The target is the AP complex subunit sigma from Mesangiospermae.

Target sequence: MIKAVMVINTLGKPRLSKFYEFQPAEKQQELIRHVYAVLSNRPENVSNFIRSLGSIFGQDTRLVYKHYATLYFVFLFDNSENELAMLDLIQVFVETLDKCFRSVCELDVVFNYSKMHTILDEIILGGQVLETDSVEVMKAIEEITKLESTTSASTLINKSIPSWWAR

Starting minibinder sequence: SPSREEKIDYIEELLDLIAEYLEKLSRIIAEDRRSGEVPQAEIEATKRERRAMRAIYNETMAKLEALQRQ

All structures and binding outcomes here are computed predictions, not measurements.

The first mutant changes the binder's Leu17 to Phe and Glu31 to Ala, both in helix 1. Leu17 rests against the target's Glu106, Leu107 and Val110, while Glu31 forms a salt bridge with target Arg102. The predicted consequence is much worse binding than the starting design. No reliable pose emerges, so any explanation is tentative: the ring may be too bulky for leucine's place, and the lost charge pair may contribute.

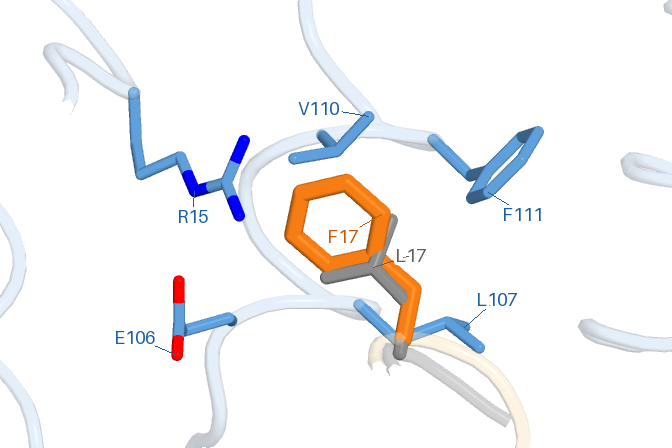
Leu17 to Phe is overlaid on the earlier pose, with the old side chain gray, the new one orange, and target residues including Glu106, Leu107 and Val110 blue. Throughout, dashed lines are the polar contacts of just the one model drawn; the description keeps to bonds found in a majority of the models.

Again from the start, binder Leu17 goes to Arg and Glu20 to Asn. Glu20 touches the target's Cys105 and hydrogen-bonds to Thr70 and the backbone of Glu106, whose negative charge lies close to its own. This pair greatly weakens predicted binding. The binder cannot be placed with confidence, plausibly because a charged arginine is costly to bury against target Leu107 and Val110, though Asn20 may share the blame.

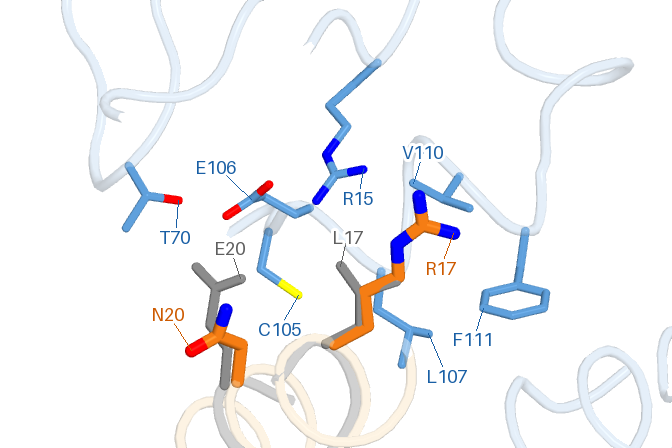
Leu17 to Arg and Glu20 to Asn are overlaid on the earlier pose near target Thr70, Glu106 and Leu107.

In the binder's helix 2, Thr60 goes to Gly and Lys63 to Phe. Both original residues lie against target Trp165, and Lys63 also hydrogen-bonds to its backbone. Set against the running best, this mutant is expected to bind more weakly. Phe63 contacts target Trp164, Trp165 and Ala166, but Gly60 only grazes Trp165. Glycine's tendency to loosen helices may outweigh the contacts gained here and elsewhere.

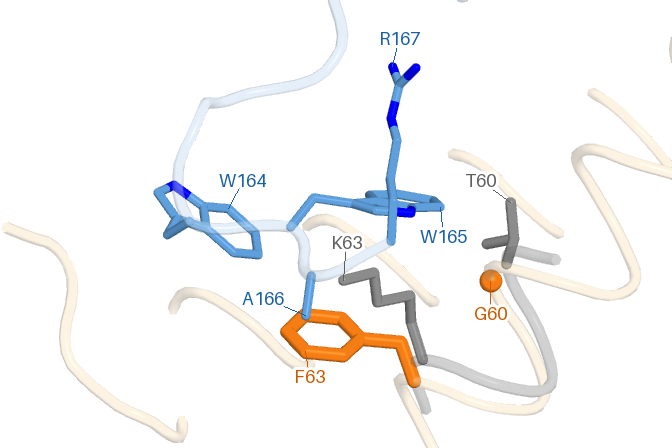
Thr60 to Gly and Lys63 to Phe appear beside target Trp164, Trp165 and Ala166.

The next mutant takes binder Glu20 to Val and Tyr21 to Glu. Glu20 sits by the target's Thr70 and Glu106, and Tyr21 covers its Cys105, Leu107 and Ala153. The model suggests that these mutations severely hinder recognition of the target. It finds no dependable pose. Replacing an aromatic ring with a carboxylate on a nonpolar patch is a likely cause, although the two effects cannot be separated.

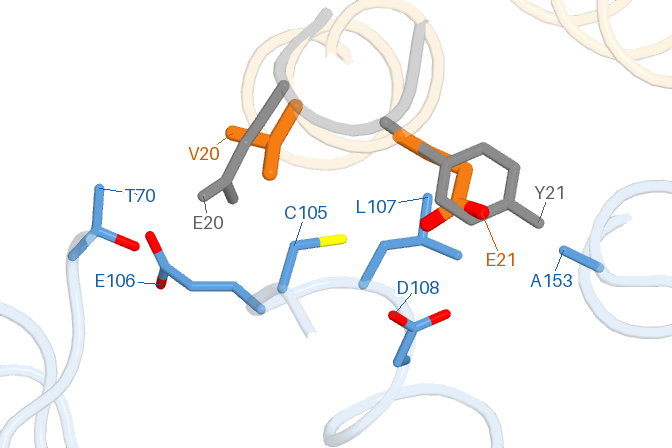
Glu20 to Val and Tyr21 to Glu are overlaid on the earlier pose near target Cys105, Glu106 and Leu107.

Binder Glu20 to Gln is paired with Thr60 to Ala, altering neighbours of target Glu106 and Trp165 respectively. Versus the running best, this mutant is predicted to bind better. Gln20 hydrogen-bonds to Glu106 and Ala60 keeps the Trp165 contact, while binder Ile56 and Glu59 gain contacts with target Ile157 and Trp165 respectively. Relief of charge repulsion may help, as may alanine's preference for helices. Asn20 and Val20 also remove the charge, but their partner mutations could mask any benefit. Both mutations are carried forward.

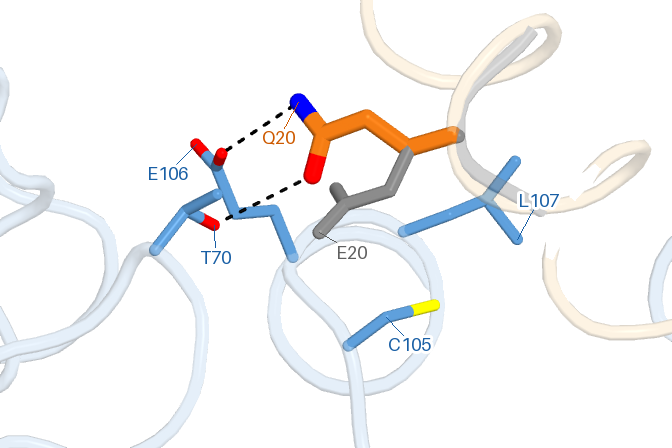
Glu20 to Gln is shown with target Thr70, Cys105, Glu106 and Leu107.

On this new background, binder Lys7 goes to Leu and Lys63 to Leu. The lysines lie against target Trp164 and Trp165 respectively. With these mutations, the modelled association seems to deteriorate sharply, and no trustworthy pose remains. Lysine can lay its long chain along an aromatic ring while keeping its charge in water, which leucine may fail to imitate at one or both sites.

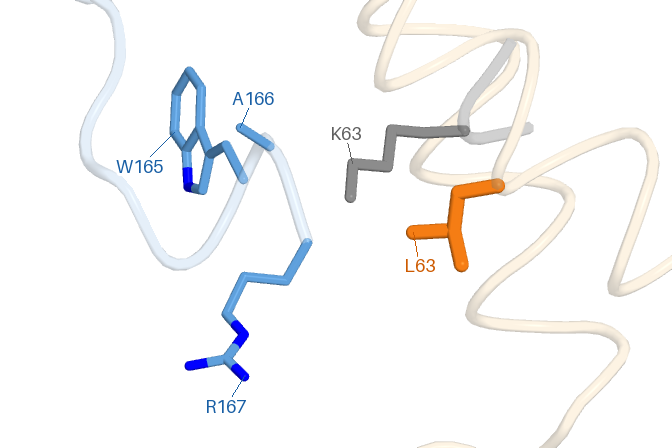
Lys63 to Leu is shown with target Trp165, Ala166 and Arg167.

Binder Lys24 to Tyr now accompanies Lys63 to Leu, the mutation beside target Trp165. Lys24 hydrogen-bonds to the target backbone at Phe101, Arg102 and Ser103, and forms a salt bridge with Asp108. The computed result is far worse binding. There is no convincing pose to inspect, but tyrosine probably cannot replace an ammonium group serving several oxygen partners. Leu63 could also be responsible.

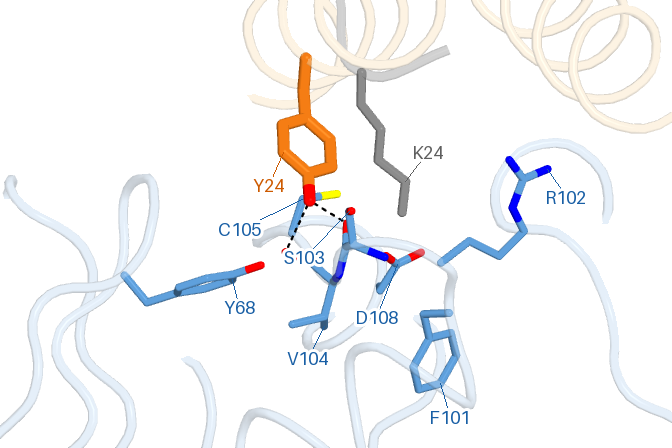
Lys24 to Tyr appears among target Phe101, Arg102, Ser103 and Asp108.

A single mutation, Lys63 to Ile, replaces the binder lysine that touches target Trp165 and bonds to its backbone. It leaves predicted binding about as it is. Ile63 still leans on Trp165, suggesting that the hydrogen bond is dispensable. Because isoleucine resembles leucine, suspicion in the previous two mutants shifts toward positions 7 and 24. The running best keeps Lys63.

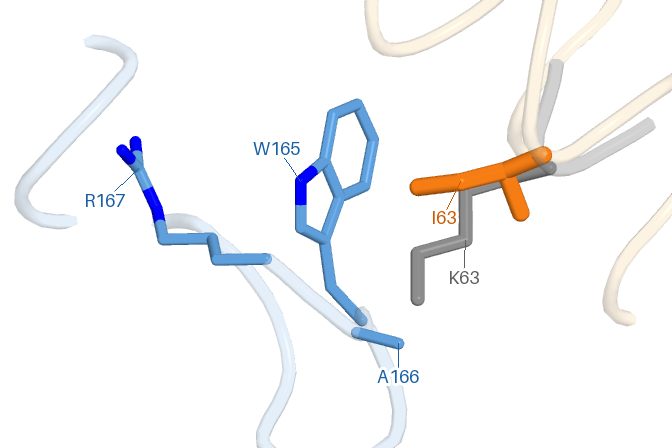
Lys63 to Ile is shown with target Trp165, Ala166 and Arg167.

Binder Glu31 to Gln neutralizes a salt-bridge partner of target Arg102. This mutant and the running best are expected to bind about equally, so Glu31 stays. Gln31 hardly reaches Arg102, but binder Asp32, which pairs with that arginine in the starting design, may suffice. By inference, Phe17 is the likelier problem in the first mutant.

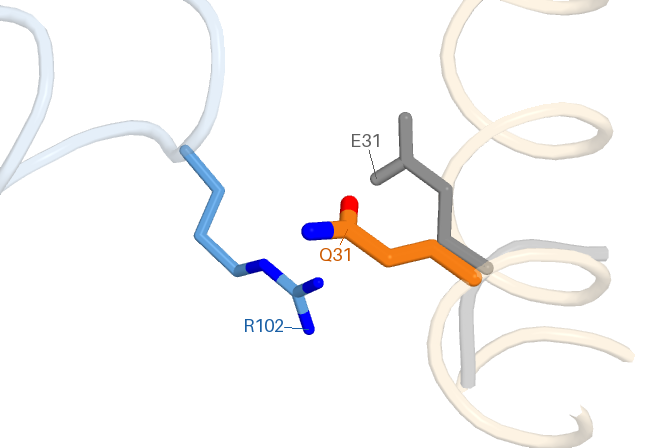
Glu31 to Gln appears beside target Arg102.

Next, binder Lys7 goes to Leu and Ile18 to Met. Lys7 rests on target Trp164, whereas Ile18 only brushes target Leu107 and Ile157. The model suggests that recognition suffers greatly, and it cannot settle on a pose. Both mutants containing Leu7 fare badly, which points to a role for this lysine without isolating it.

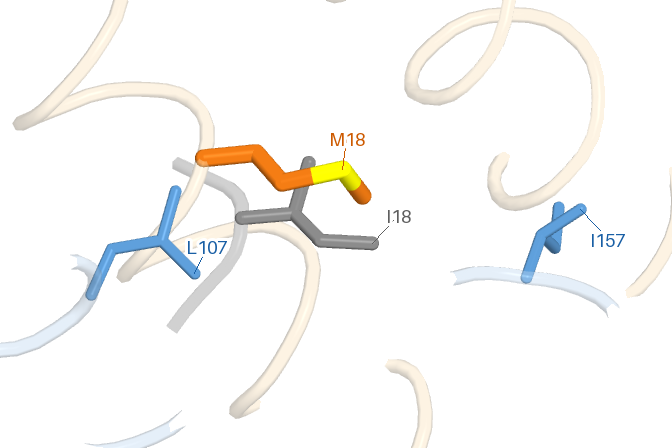
Ile18 to Met is shown with target Leu107 and Ile157.

Binder Glu13 to Arg comes with Lys63 to Arg. Glu13 forms salt bridges with the target's Lys13 and Arg15, and Lys63 engages its Trp165. Versus the running best, predicted binding is far worse. Arg13 puts a positive charge beside target Lys13, Arg63 shifts to target Ala166, and binder Leu14 loses contact with target Phe111. Turning attraction into repulsion at position 13 is the most plausible cause.

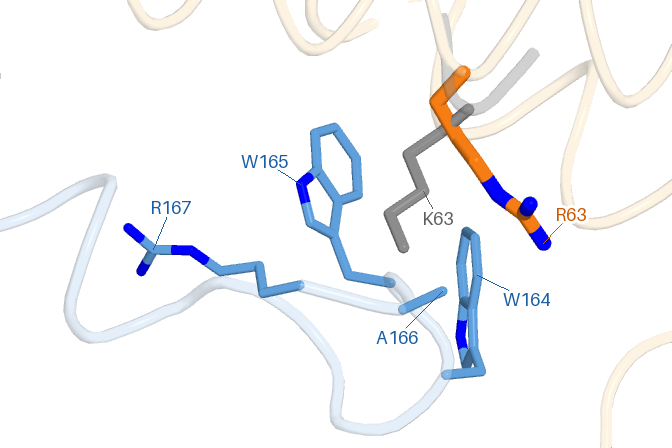
Lys63 to Arg appears beside target Trp164, Trp165 and Ala166.

Binder Glu13 to Asp shortens the side chain that pairs with target Lys13 and Arg15. With this mutation, the modelled association seems to improve. Asp13 keeps both salt bridges and also nestles against Lys13. The shorter chain may present the same charge while giving up less flexibility on binding. Asp13 joins the running best.

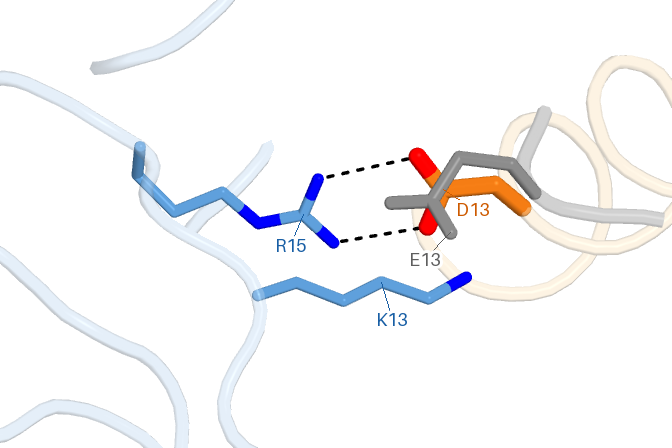
Glu13 to Asp is shown with target Lys13 and Arg15.

Binder Ser1 goes to Gly and Glu49 to Asp. Ser1 has no lasting target contact, while Glu49, in helix 2, hydrogen-bonds to target Ala153 and Ser154. In the prediction, binding holds about level, and neither mutation is kept. Asp49 only skims that region, and binder Met53 gains contact with Ala153. Those hydrogen bonds may be worth little because water competes for them.

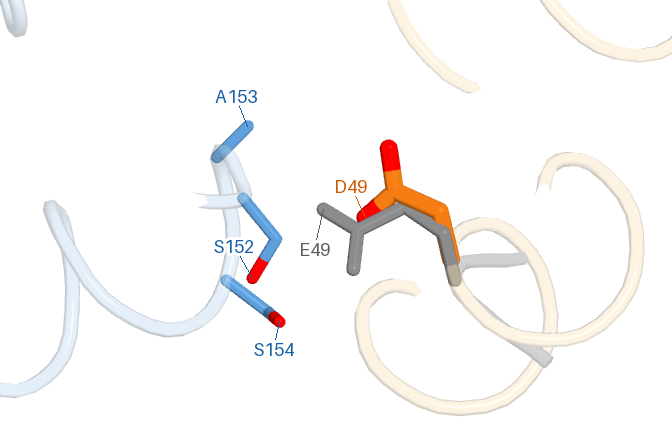
Glu49 to Asp is shown with target Ser152, Ala153 and Ser154.

In the binder's helix 1, Tyr10 goes to Leu and Ile28 to Glu. Tyr10 spans the target's Pro162, Trp164 and Trp165, and Ile28 touches its Arg102. The pair weakens predicted binding. Glu28 still lies against Arg102, but Leu10 reaches only Trp164, so reduced coverage of the target's rings is the likelier explanation.

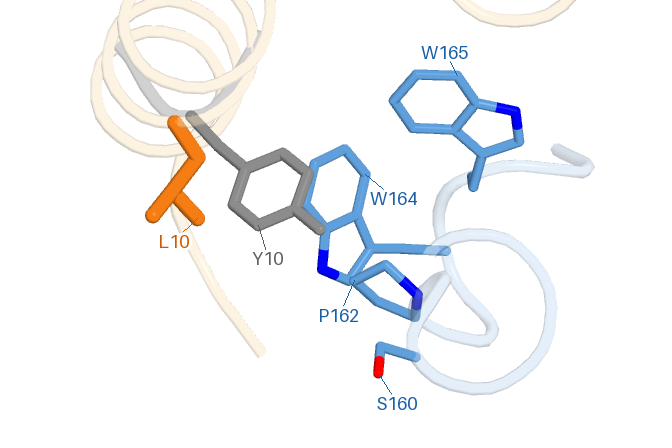
Tyr10 to Leu appears beside target Pro162, Trp164 and Trp165.

Binder Arg27 to Gln and Glu49 to Arg replace hydrogen-bond partners of the target, the first at Ser103 and the second at Ala153 and Ser154. The mutant and the running best are computed to bind about the same, so nothing is carried forward. Neither new residue keeps a steady hold on the target, and nearby packing rearranges. Once more, the bonds from position 49 appear optional.

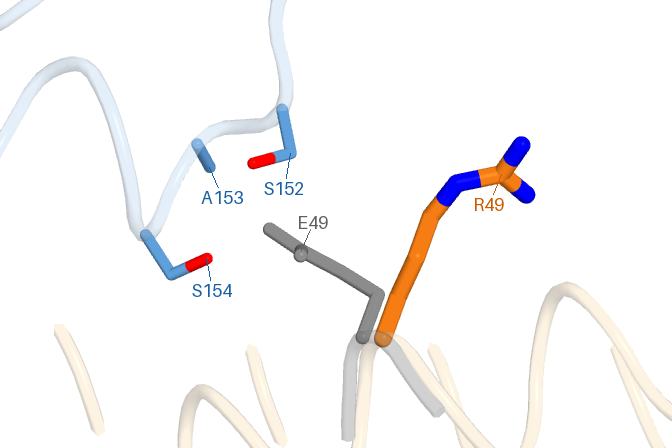
Glu49 to Arg is shown with target Ser152, Ala153 and Ser154.

Binder Arg33 goes to Glu in helix 1, and Glu65 to Arg in helix 2. Neither original residue consistently touches the target. The model suggests that the pair enhances recognition, and both mutations enter the running best. The new residues make no steady target contact either, so the contacts do not explain the gain.

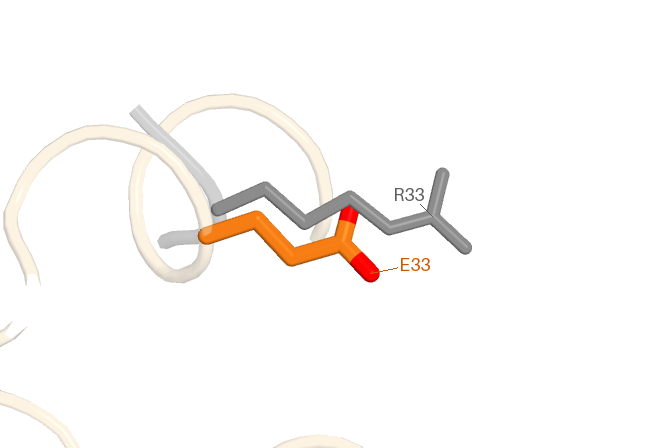
Arg33 to Glu is shown with no target residue near enough to draw.

Binder Tyr10 to Leu is combined with Tyr21 to Ile. Tyr10 covers target Pro162, Trp164 and Trp165, and Tyr21 covers target Cys105, Leu107 and Ala153. Versus the running best, this mutant is predicted to bind far worse. No credible pose is found, perhaps because the smaller side chains leave two nonpolar patches poorly covered at once.

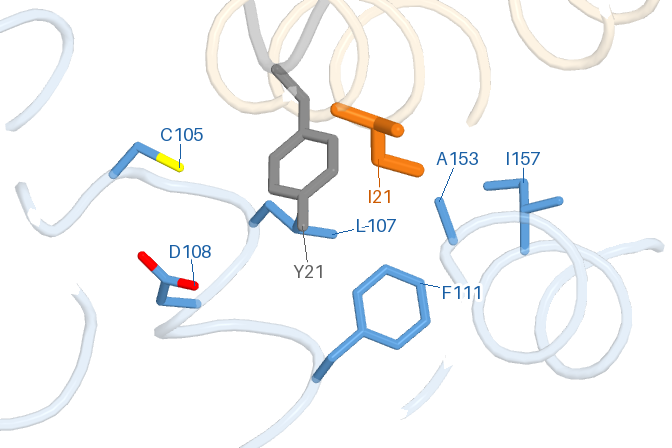
Tyr21 to Ile appears among target Cys105, Leu107 and Ala153.

The best design overall carries Glu13 to Asp, Glu20 to Gln, Arg33 to Glu, Thr60 to Ala and Glu65 to Arg. It is predicted to bind far better than the start, with a confidently modelled interface.

Final sequence: SPSREEKIDYIEDLLDLIAQYLEKLSRIIAEDERSGEVPQAEIEATKRERRAMRAIYNEAMAKLRALQRQ

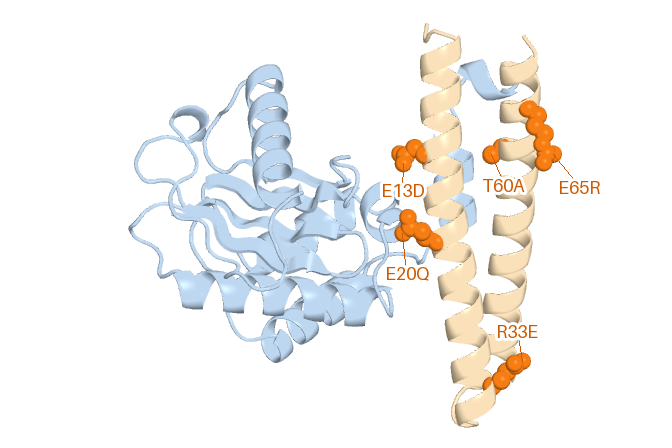
The final complex shows the target in pale blue, the binder in pale orange, and side chains that differ from the start as orange spheres.

For this target, the predictions favor a binder whose helix 1 covers the nonpolar patches: aromatic Tyr10 on target Pro162, Trp164 and Trp165, aromatic Tyr21 on target Cys105, Leu107 and Ala153, and medium-sized Leu17 against target Leu107 and Val110. They also favor keeping binder Lys7 along target Trp164 and binder Lys24 at target Asp108 and the nearby backbone. These preferences are all inferred from paired mutations.

The clearest single preference is a short acid at binder position 13, facing target Lys13 and Arg15. Neutral Gln20 beside target Glu106 is favored together with helix-friendly Ala60 against target Trp165, while binder positions 27, 31, 49 and 63 tolerate some change. The predictions argue against a positive charge at 13, bulk or charge at 17, glycine at 60, and shrinking the two tyrosines.